The target was a DNA-binding transcriptional regulator of the ArsR family from Xanthomonadales.

Target sequence: MPSSHDMQRMGRHAEDAAGLLKALAHPARLLVMCRIMENEASVSDLQGLTGLSMSALSQHLAVLREAGLVGNRRVAQSILYSPLPGPAFGVMQALYDAYCAPAARSPRARRAR

Starting minibinder sequence: SKEERIRRILREVLEKHGLRAGNGMIVNLKDEEDVRKFLEKNIGDPEKAESLYKDFIEKVKSQ

Predicted starting complex, target first:
Amino acid sequence: MPSSHDMQRMGRHAEDAAGLLKALAHPARLLVMCRIMENEASVSDLQGLTGLSMSALSQHLAVLREAGLVGNRRVAQSILYSPLPGPAFGVMQALYDAYCAPAARSPRARRAR
Amino acid sequence: SKEERIRRILREVLEKHGLRAGNGMIVNLKDEEDVRKFLEKNIGDPEKAESLYKDFIEKVKSQ
């Protein structure tokens, strides 16, 4: 059973926790997060994955970046996105277990090749 | 390489404990100190983070 001090700490951090959840609360952003947790990815890779315009993808990446969920690094002449360390790691594990592990929902036969 | 071995062992320890961390999350980890910081930042419970780190170090020493 959590102590009263533990409950008070969660209360003082509730805004931060809600902000993290809000940043993840979009199908495109969840897809981006799942993809870069597997391997770092360029904007071009993420555009191909999501099917979004560059403008829409840039807006979603900005939301993730402002929330502290993603960063980037230069590798040769490419800029690659990857997750930043933090509490999203555990949140994404739970979402993966609930939705991705038993139900990979990709009807595309092309990808199987 | 030593970096590839470090990352492989970390992935094994994480998988042993039911945690998924793809290459994009661990690609920049080069040594044991980087792994310690990774676990501290990603595992909210400090005792669990330390336990995972000890498992990792034991595997590094045995391999």

Binding was never measured; all structures and outcomes described here are computed predictions.

## Candidate 1

There was reason to expect that the binder mutations Gly18Asn and Arg20Lys weakened binding relative to the starting design, the first incumbent. In the binder's loop, Gly18 had grazed target Gln93, while Arg20 hydrogen-bonded to Gln93 through its backbone and lay against target Tyr96. The candidate could not be placed reliably, perhaps because lysine lacks arginine's flat guanidinium group, which suits aromatic rings.

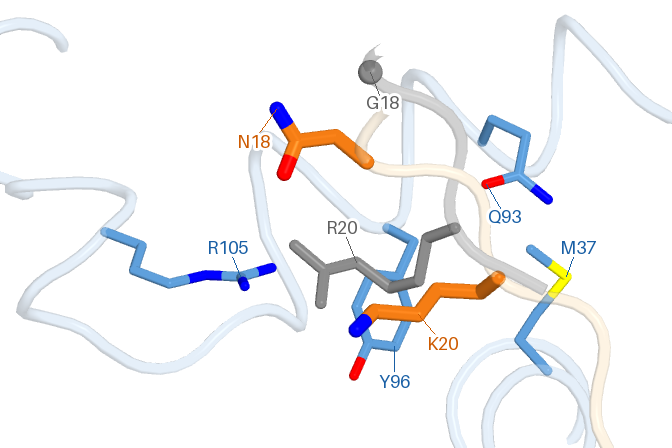
Gly18Asn and Arg20Lys near target Gln93 and Tyr96, with old side chains gray, new ones orange and target residues blue. In every panel, a dashed line is a polar contact in that particular model; the text follows the consensus of the predictions, so the two can differ.

## Candidate 2

The Leu19His/Gly22Glu variant was predicted to bind far less tightly than the incumbent. Binder loop residue Leu19 had rested on target Phe89 and Gln93, and binder Gly22 had shared a backbone hydrogen bond with target Met37. No dependable binding mode emerged. Both mutations added polarity near nonpolar target side chains, a plausible cost.

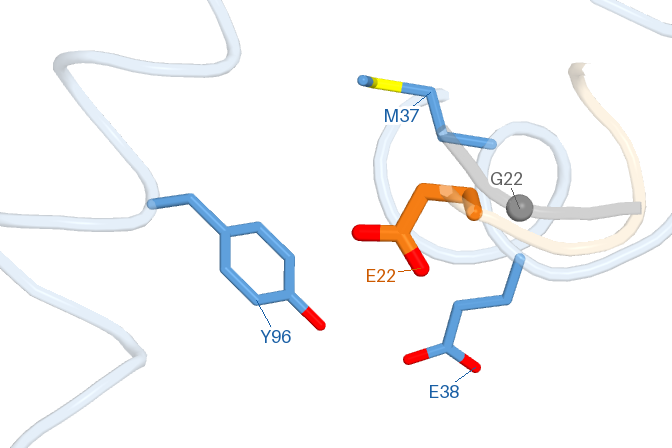
Gly22Glu, overlaid on the incumbent's pose, with target Met37, Glu38 and Tyr96.

## Candidate 3

The Gly24Ser/Lys41Glu variant was predicted to bind less avidly than the incumbent. Gly24, in binder helix 2, had skimmed target Asn39, Glu40 and Ser82, and Lys41, in helix 3, had leaned on target Pro85. The new placement was uncertain; crowding at position 24 or charge reversal at 41 could have been responsible.

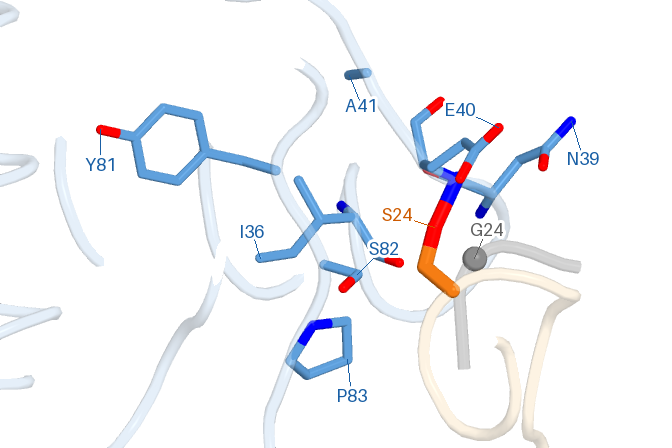
Gly24Ser among target Asn39, Glu40 and Ser82.

## Candidate 4

With Arg20Lys and Gly22Arg, predicted binding deteriorated versus the incumbent. The original loop residues had engaged target Gln93, Tyr96 and Met37, but their replacements could not be located with confidence. A long side chain at binder position 22 may have disturbed the close backbone approach that glycine allowed.

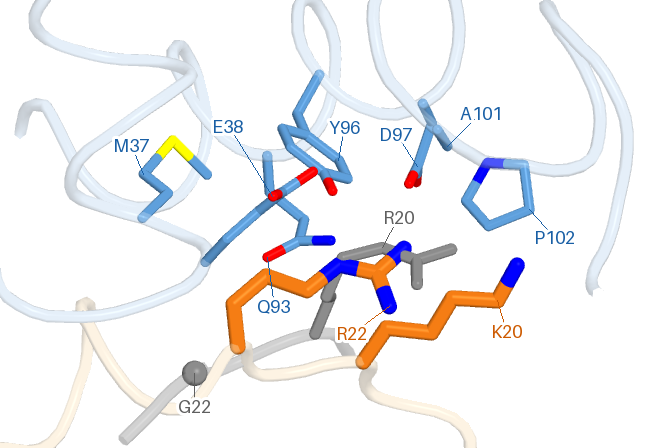
Arg20Lys and Gly22Arg with target Met37, Glu38, Gln93 and Tyr96.

## Candidate 5

For Met25His with Asn42Asp, the computed consequence was much worse binding than the incumbent's. Met25, in binder helix 2, had contacted target Pro83 and Phe89. Asn42, in helix 3, had touched target Pro85 and Phe89 and hydrogen-bonded to the Gly86 backbone. The candidate lacked a reliable pose, suggesting that this nonpolar patch disfavored the polar imidazole, the carboxylate or both.

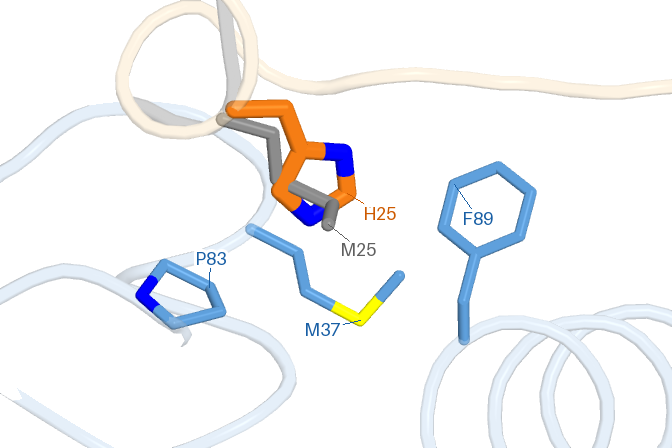
Met25His, overlaid on the incumbent's pose, with target Met37, Pro83 and Phe89.

## Candidate 6

Asn23Gln and Asn28Ala were expected to make binding weaker than the incumbent's. Binder Asn23, in helix 2, had only brushed target Glu38 and Asn39, as binder loop residue Asn28 had target Arg73. These marginal contacts did not explain why the complex became uncertain.

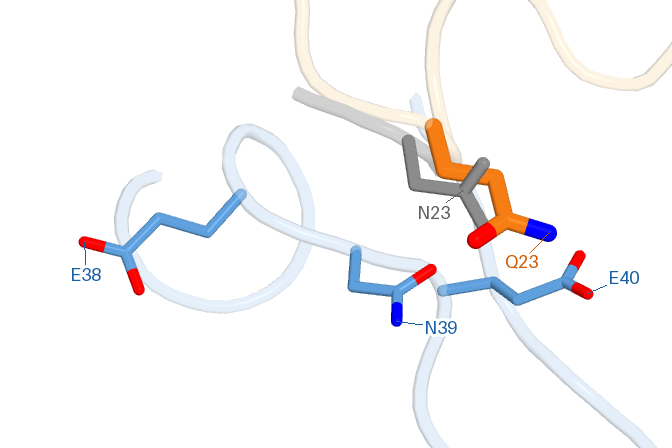
Asn23Gln beside target Glu38, Asn39 and Glu40.

## Candidate 7

The Gly24Leu/Met25Ile variant was modelled as binding less tightly than the incumbent, with no well-defined orientation. Leucine added bulk where binder Gly24 had passed target Asn39, Glu40 and Ser82. Isoleucine kept position 25 hydrophobic, but its shorter, branched side chain may not have reached target Pro83 and Phe89 as methionine had.

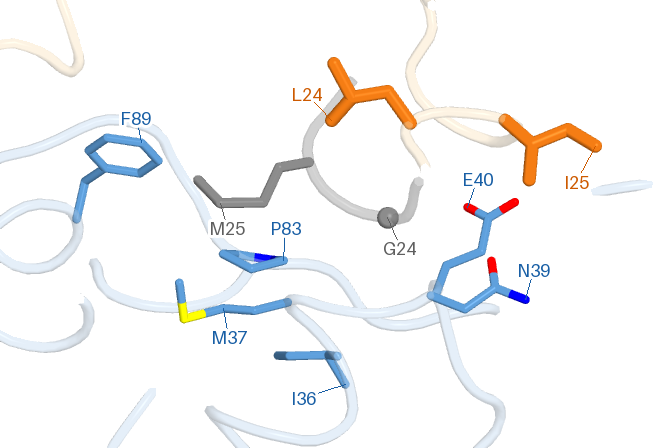
Gly24Leu and Met25Ile, overlaid on the incumbent's pose, with target Asn39, Glu40, Pro83 and Phe89.

## Candidate 8

The Gly22Lys/Phe38Ile variant was expected to bind far less avidly than the incumbent. Binder Gly22 had bonded to the backbone of target Met37, whereas Phe38, in binder helix 3, had scarcely reached target Phe89. New contacts could not be assigned. Loop distortion and poorer packing around helix 3 were both possible causes.

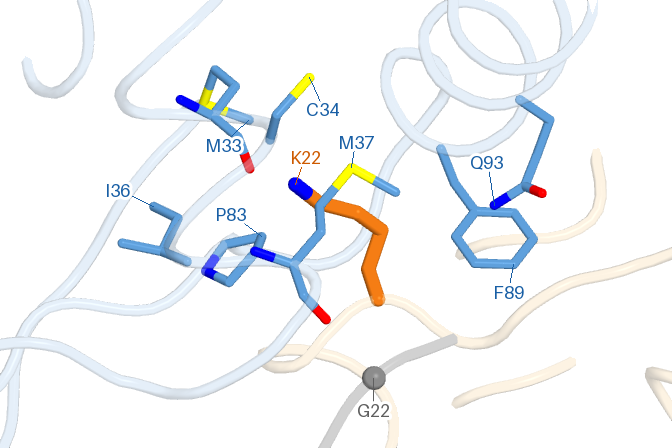
Gly22Lys, overlaid on the incumbent's pose, with target Met37, Phe89 and Gln93.

## Candidate 9

For Asn42Ser alone, the predicted consequence was improved binding, and this candidate became the incumbent. The smaller helix 3 residue kept the hydrogen bond to the target Gly86 backbone and the contact with Phe89, but gave up packing against Pro85. Binder Phe38 now pressed against target Phe89, suggesting that serine let the two rings approach while preserving the polar anchor.

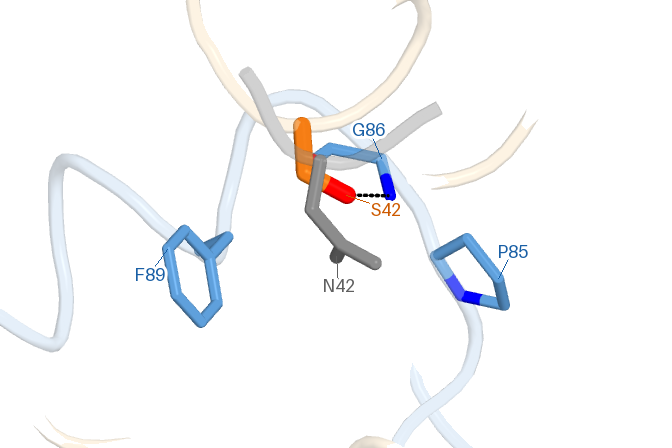
Asn42Ser with target Pro85, Gly86 and Phe89.

## Candidate 10

With Arg20Lys and Ser42Asp, there was reason to expect much weaker binding. In the new incumbent, binder Arg20 formed a salt bridge with target Glu38 and hydrogen bonds with Gln93 and Tyr96. The candidate had no trustworthy placement. Lysine may have failed to sustain that network, while aspartate would have brought charge to where serine met target Gly86 and Phe89.

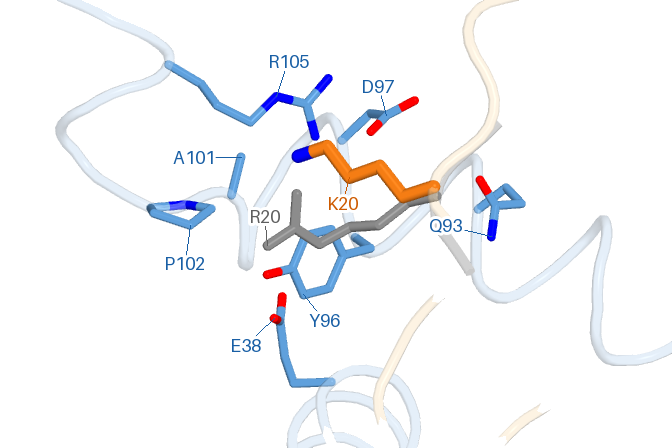
Arg20Lys, overlaid on the incumbent's pose, with target Glu38, Gln93 and Tyr96.

## Candidate 11

The Arg20Glu/Gly22Asp variant was predicted to bind far less tightly than the incumbent, and its interface was unresolved. Binder Arg20 had paired with target Glu38, and binder Gly22 had lightly touched target Met37 and Glu38. Making this loop acidic probably replaced attraction with repulsion.

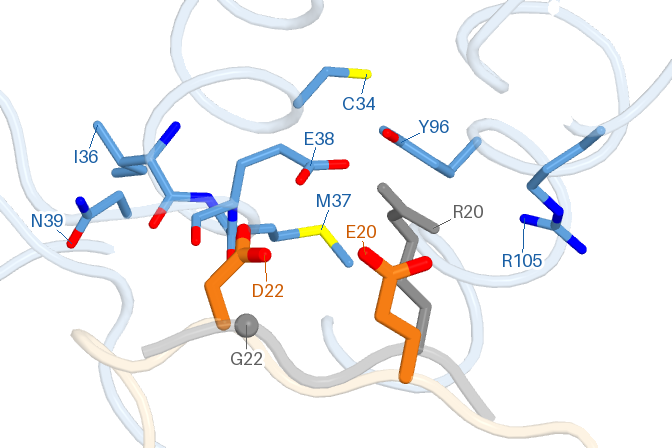
Arg20Glu and Gly22Asp, overlaid on the incumbent's pose, with target Met37, Glu38 and Tyr96.

## Candidate 12

The Ser42Asn/Lys48Ile variant was computed to bind far less avidly than the incumbent and could not be positioned reliably. Restoring asparagine beside target Gly86 and Phe89 presumably undid the earlier gain. Binder Lys48, in helix 4, had not consistently touched the target, so the contacts did not account for the full size of the loss.

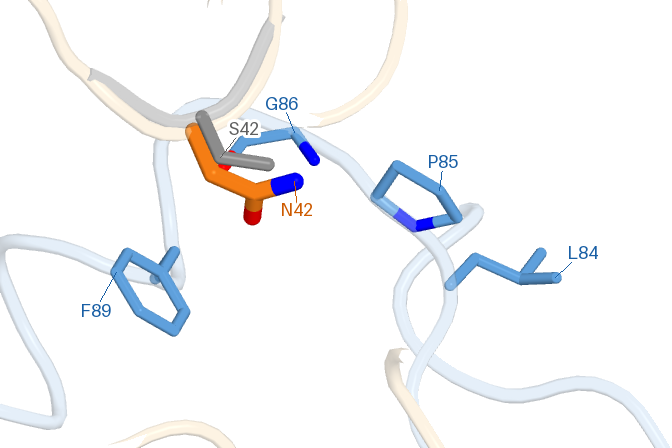
Ser42Asn, overlaid on the incumbent's pose, with target Pro85, Gly86 and Phe89.

## Candidate 13

With Leu19Tyr and Gly24Ser, modelled binding deteriorated versus the incumbent, leaving the pose in doubt. Binder Leu19 had contacted target Phe89 and Gln93, and binder Gly24 had skirted target Ile36 through Glu40, Ser82 and Pro83. Gly24Ser had again accompanied a loss, consistent with limited room there, although it was never tested alone.

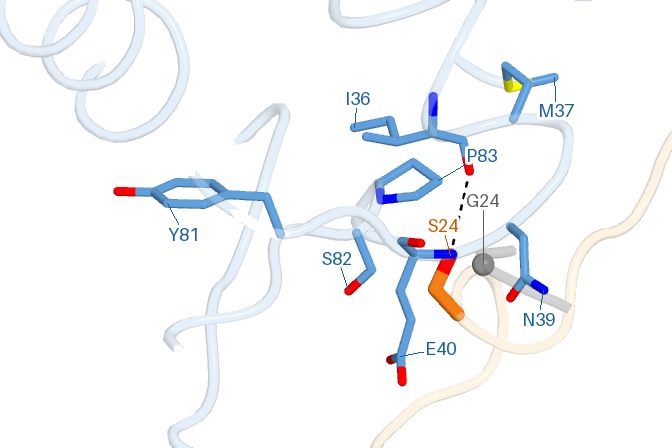
Gly24Ser with target Ile36, Met37, Ser82 and Pro83.

## Candidate 14

For Gly22His with Asn28Asp, the computed consequence was worse binding than the incumbent's. Both loop positions had previously made only faint contacts. Binder His22 now packed against target Met37 and Tyr96, and binder Asp28 formed a salt bridge with target Arg73 but sat near the like-charged Glu40. Binder Arg20 lost its packing against target Tyr96, and binder Asn23 its backbone hydrogen bond with target Glu38. These costs apparently outweighed the added contacts.

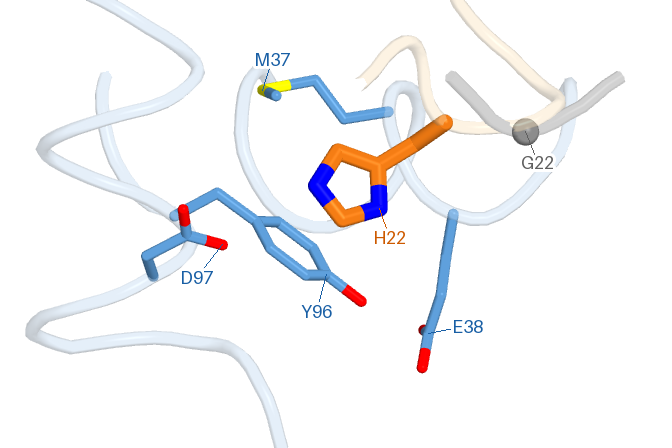
Gly22His with target Met37, Glu38 and Tyr96.

## Candidate 15

Gly22Ile and Gly24Ile were expected to make binding much weaker than the incumbent's. Both binder glycines had lain near target Met37 and Glu38, and no convincing complex was obtained without them. Bulky, beta-branched isoleucine restricts the backbone and may have held the two chains apart.

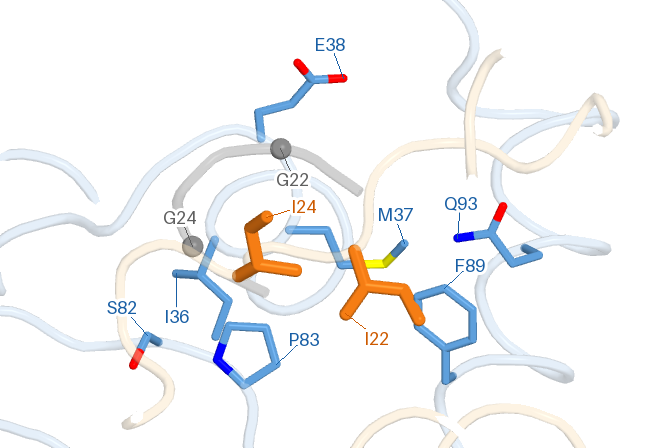
Gly22Ile and Gly24Ile, overlaid on the incumbent's pose, with target Met37, Glu38 and Pro83.

## Candidate 16

The Leu19Ile/Lys41Met variant was predicted to bind more tightly than the incumbent, and both mutations were carried forward alongside Asn42Ser. Binder Ile19 retained the contact with target Phe89 but no longer packed against Gln93. Binder Met41, like the lysine before it, lay against target Pro85, and binder Asn28 gained a hydrogen bond to target Arg73. Uncharged methionine may have suited the proline ring better, but neither mutation's contribution was isolated.

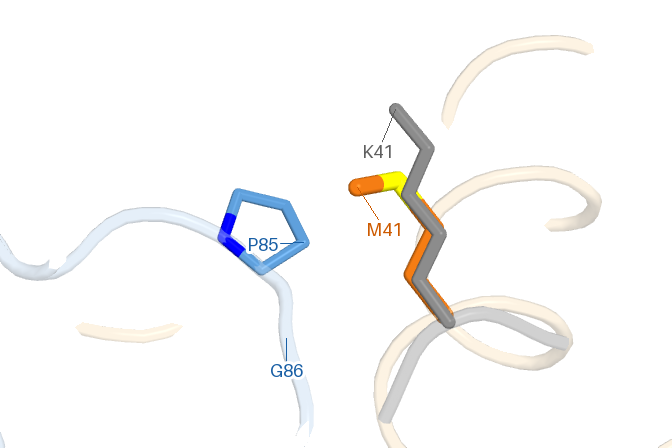
Lys41Met beside target Pro85 and Gly86.

## Candidate 17

The Ala21Leu variant was expected to bind far less avidly than the incumbent. The methyl group of Ala21, in the binder's loop, had sat against target Phe89, whereas the leucine variant had no reliable placement. Since both residues are nonpolar, excess size was the probable cause.

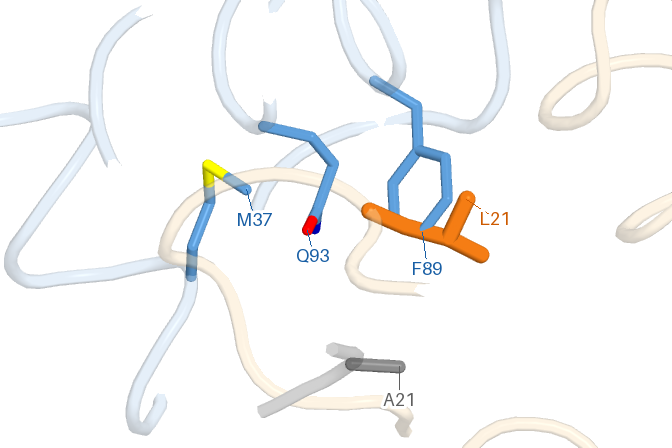
Ala21Leu, overlaid on the incumbent's pose, with target Met37, Phe89 and Gln93.

## Candidate 18

With Met25Tyr and Val27Glu, both in helix 2, predicted binding improved greatly, and the candidate replaced the incumbent. Binder Tyr25 kept methionine's contacts with target Met37, Pro83 and Phe89 and added Leu84. Where valine had simply packed against target Glu40, binder Glu27 lay against both target Asn39 and Glu40, hydrogen-bonding to Asn39 and the Glu40 backbone despite the nearby like charge.

Neighboring contacts also shifted. Binder Arg20 traded packing against target Tyr96 for Gln93, and binder Gly22 took over its backbone hydrogen bond to Gln93. Binder Asn23 switched its backbone pairing from target Glu38 to Met37. Broader aromatic coverage, new hydrogen bonds or both may have produced the gain.

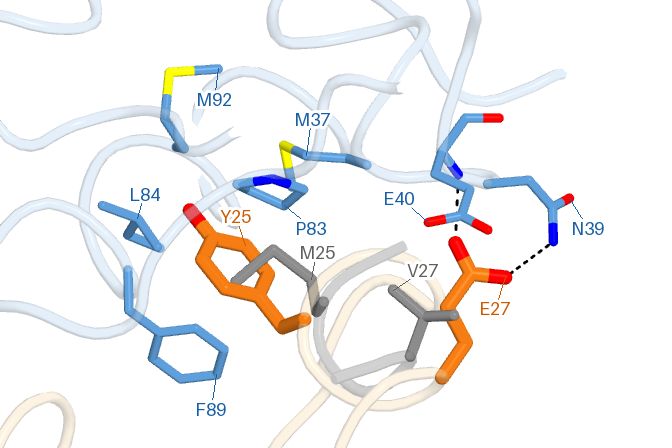
Met25Tyr and Val27Glu with target Met37, Asn39, Glu40, Pro83, Leu84 and Phe89.

## Candidate 19

For Phe38Val, the predicted consequence was much worse binding than the incumbent's. Phe38, in binder helix 3, had covered target Pro85 and Phe89, and with valine the binding mode became uncertain. The shorter side chain probably could not span these rings, and it may also have loosened the binder's own packing.

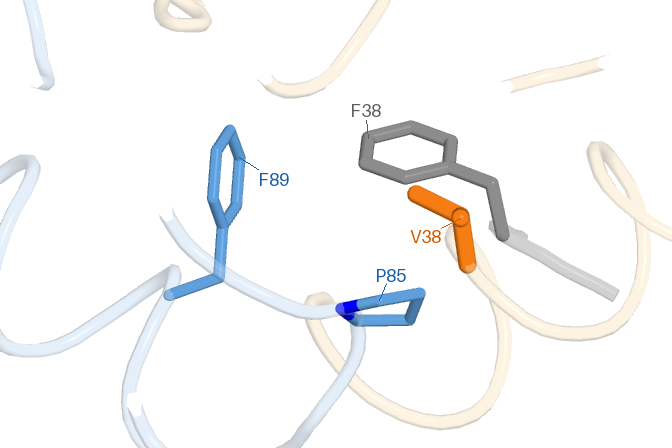
Phe38Val with target Pro85 and Phe89.

## Final design and target preferences

The best design was candidate 18, carrying Leu19Ile, Met25Tyr, Val27Glu, Lys41Met and Asn42Ser. It had a confidently modelled interface and was predicted to bind far better than the starting design.

Final sequence: SKEERIRRILREVLEKHGIRAGNGYIENLKDEEDVRKFLEMSIGDPEKAESLYKDFIEKVKSQ

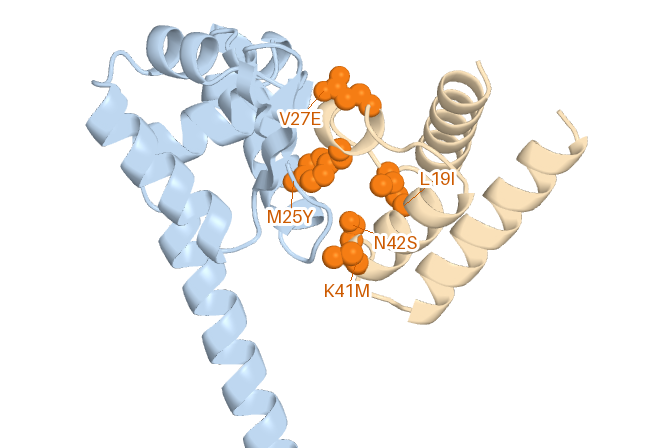
The final complex, with the target pale blue, the binder pale orange and side chains differing from the start as orange spheres.

The predictions favored a closely fitted, largely nonpolar surface around target Phe89 and the Pro83 to Gly86 stretch. On the binder, this meant aromatic rings at 25 and 38, isoleucine at 19, small alanine at 21, methionine at 41 and a compact serine at 42 bonding to the target Gly86 backbone. Only the preferences at 21, 38 and 42 were isolated by single mutations.

Beside this patch, they favored backbone hydrogen bonds from binder Gly22, Asn23 and Gly24 to target Gln93 and Met37. Polar binder side chains completed the interface: Arg20 paired with target Asp97, Glu27 bonded to target Asn39 and the Glu40 backbone, and Asn28 to target Glu40 and Arg73.

The predictions disfavored enlarging binder Ala21 or shrinking Phe38. On the less direct evidence of paired mutations, they also disfavored replacing binder Arg20, Gly22 or Gly24, or placing aspartate at 42.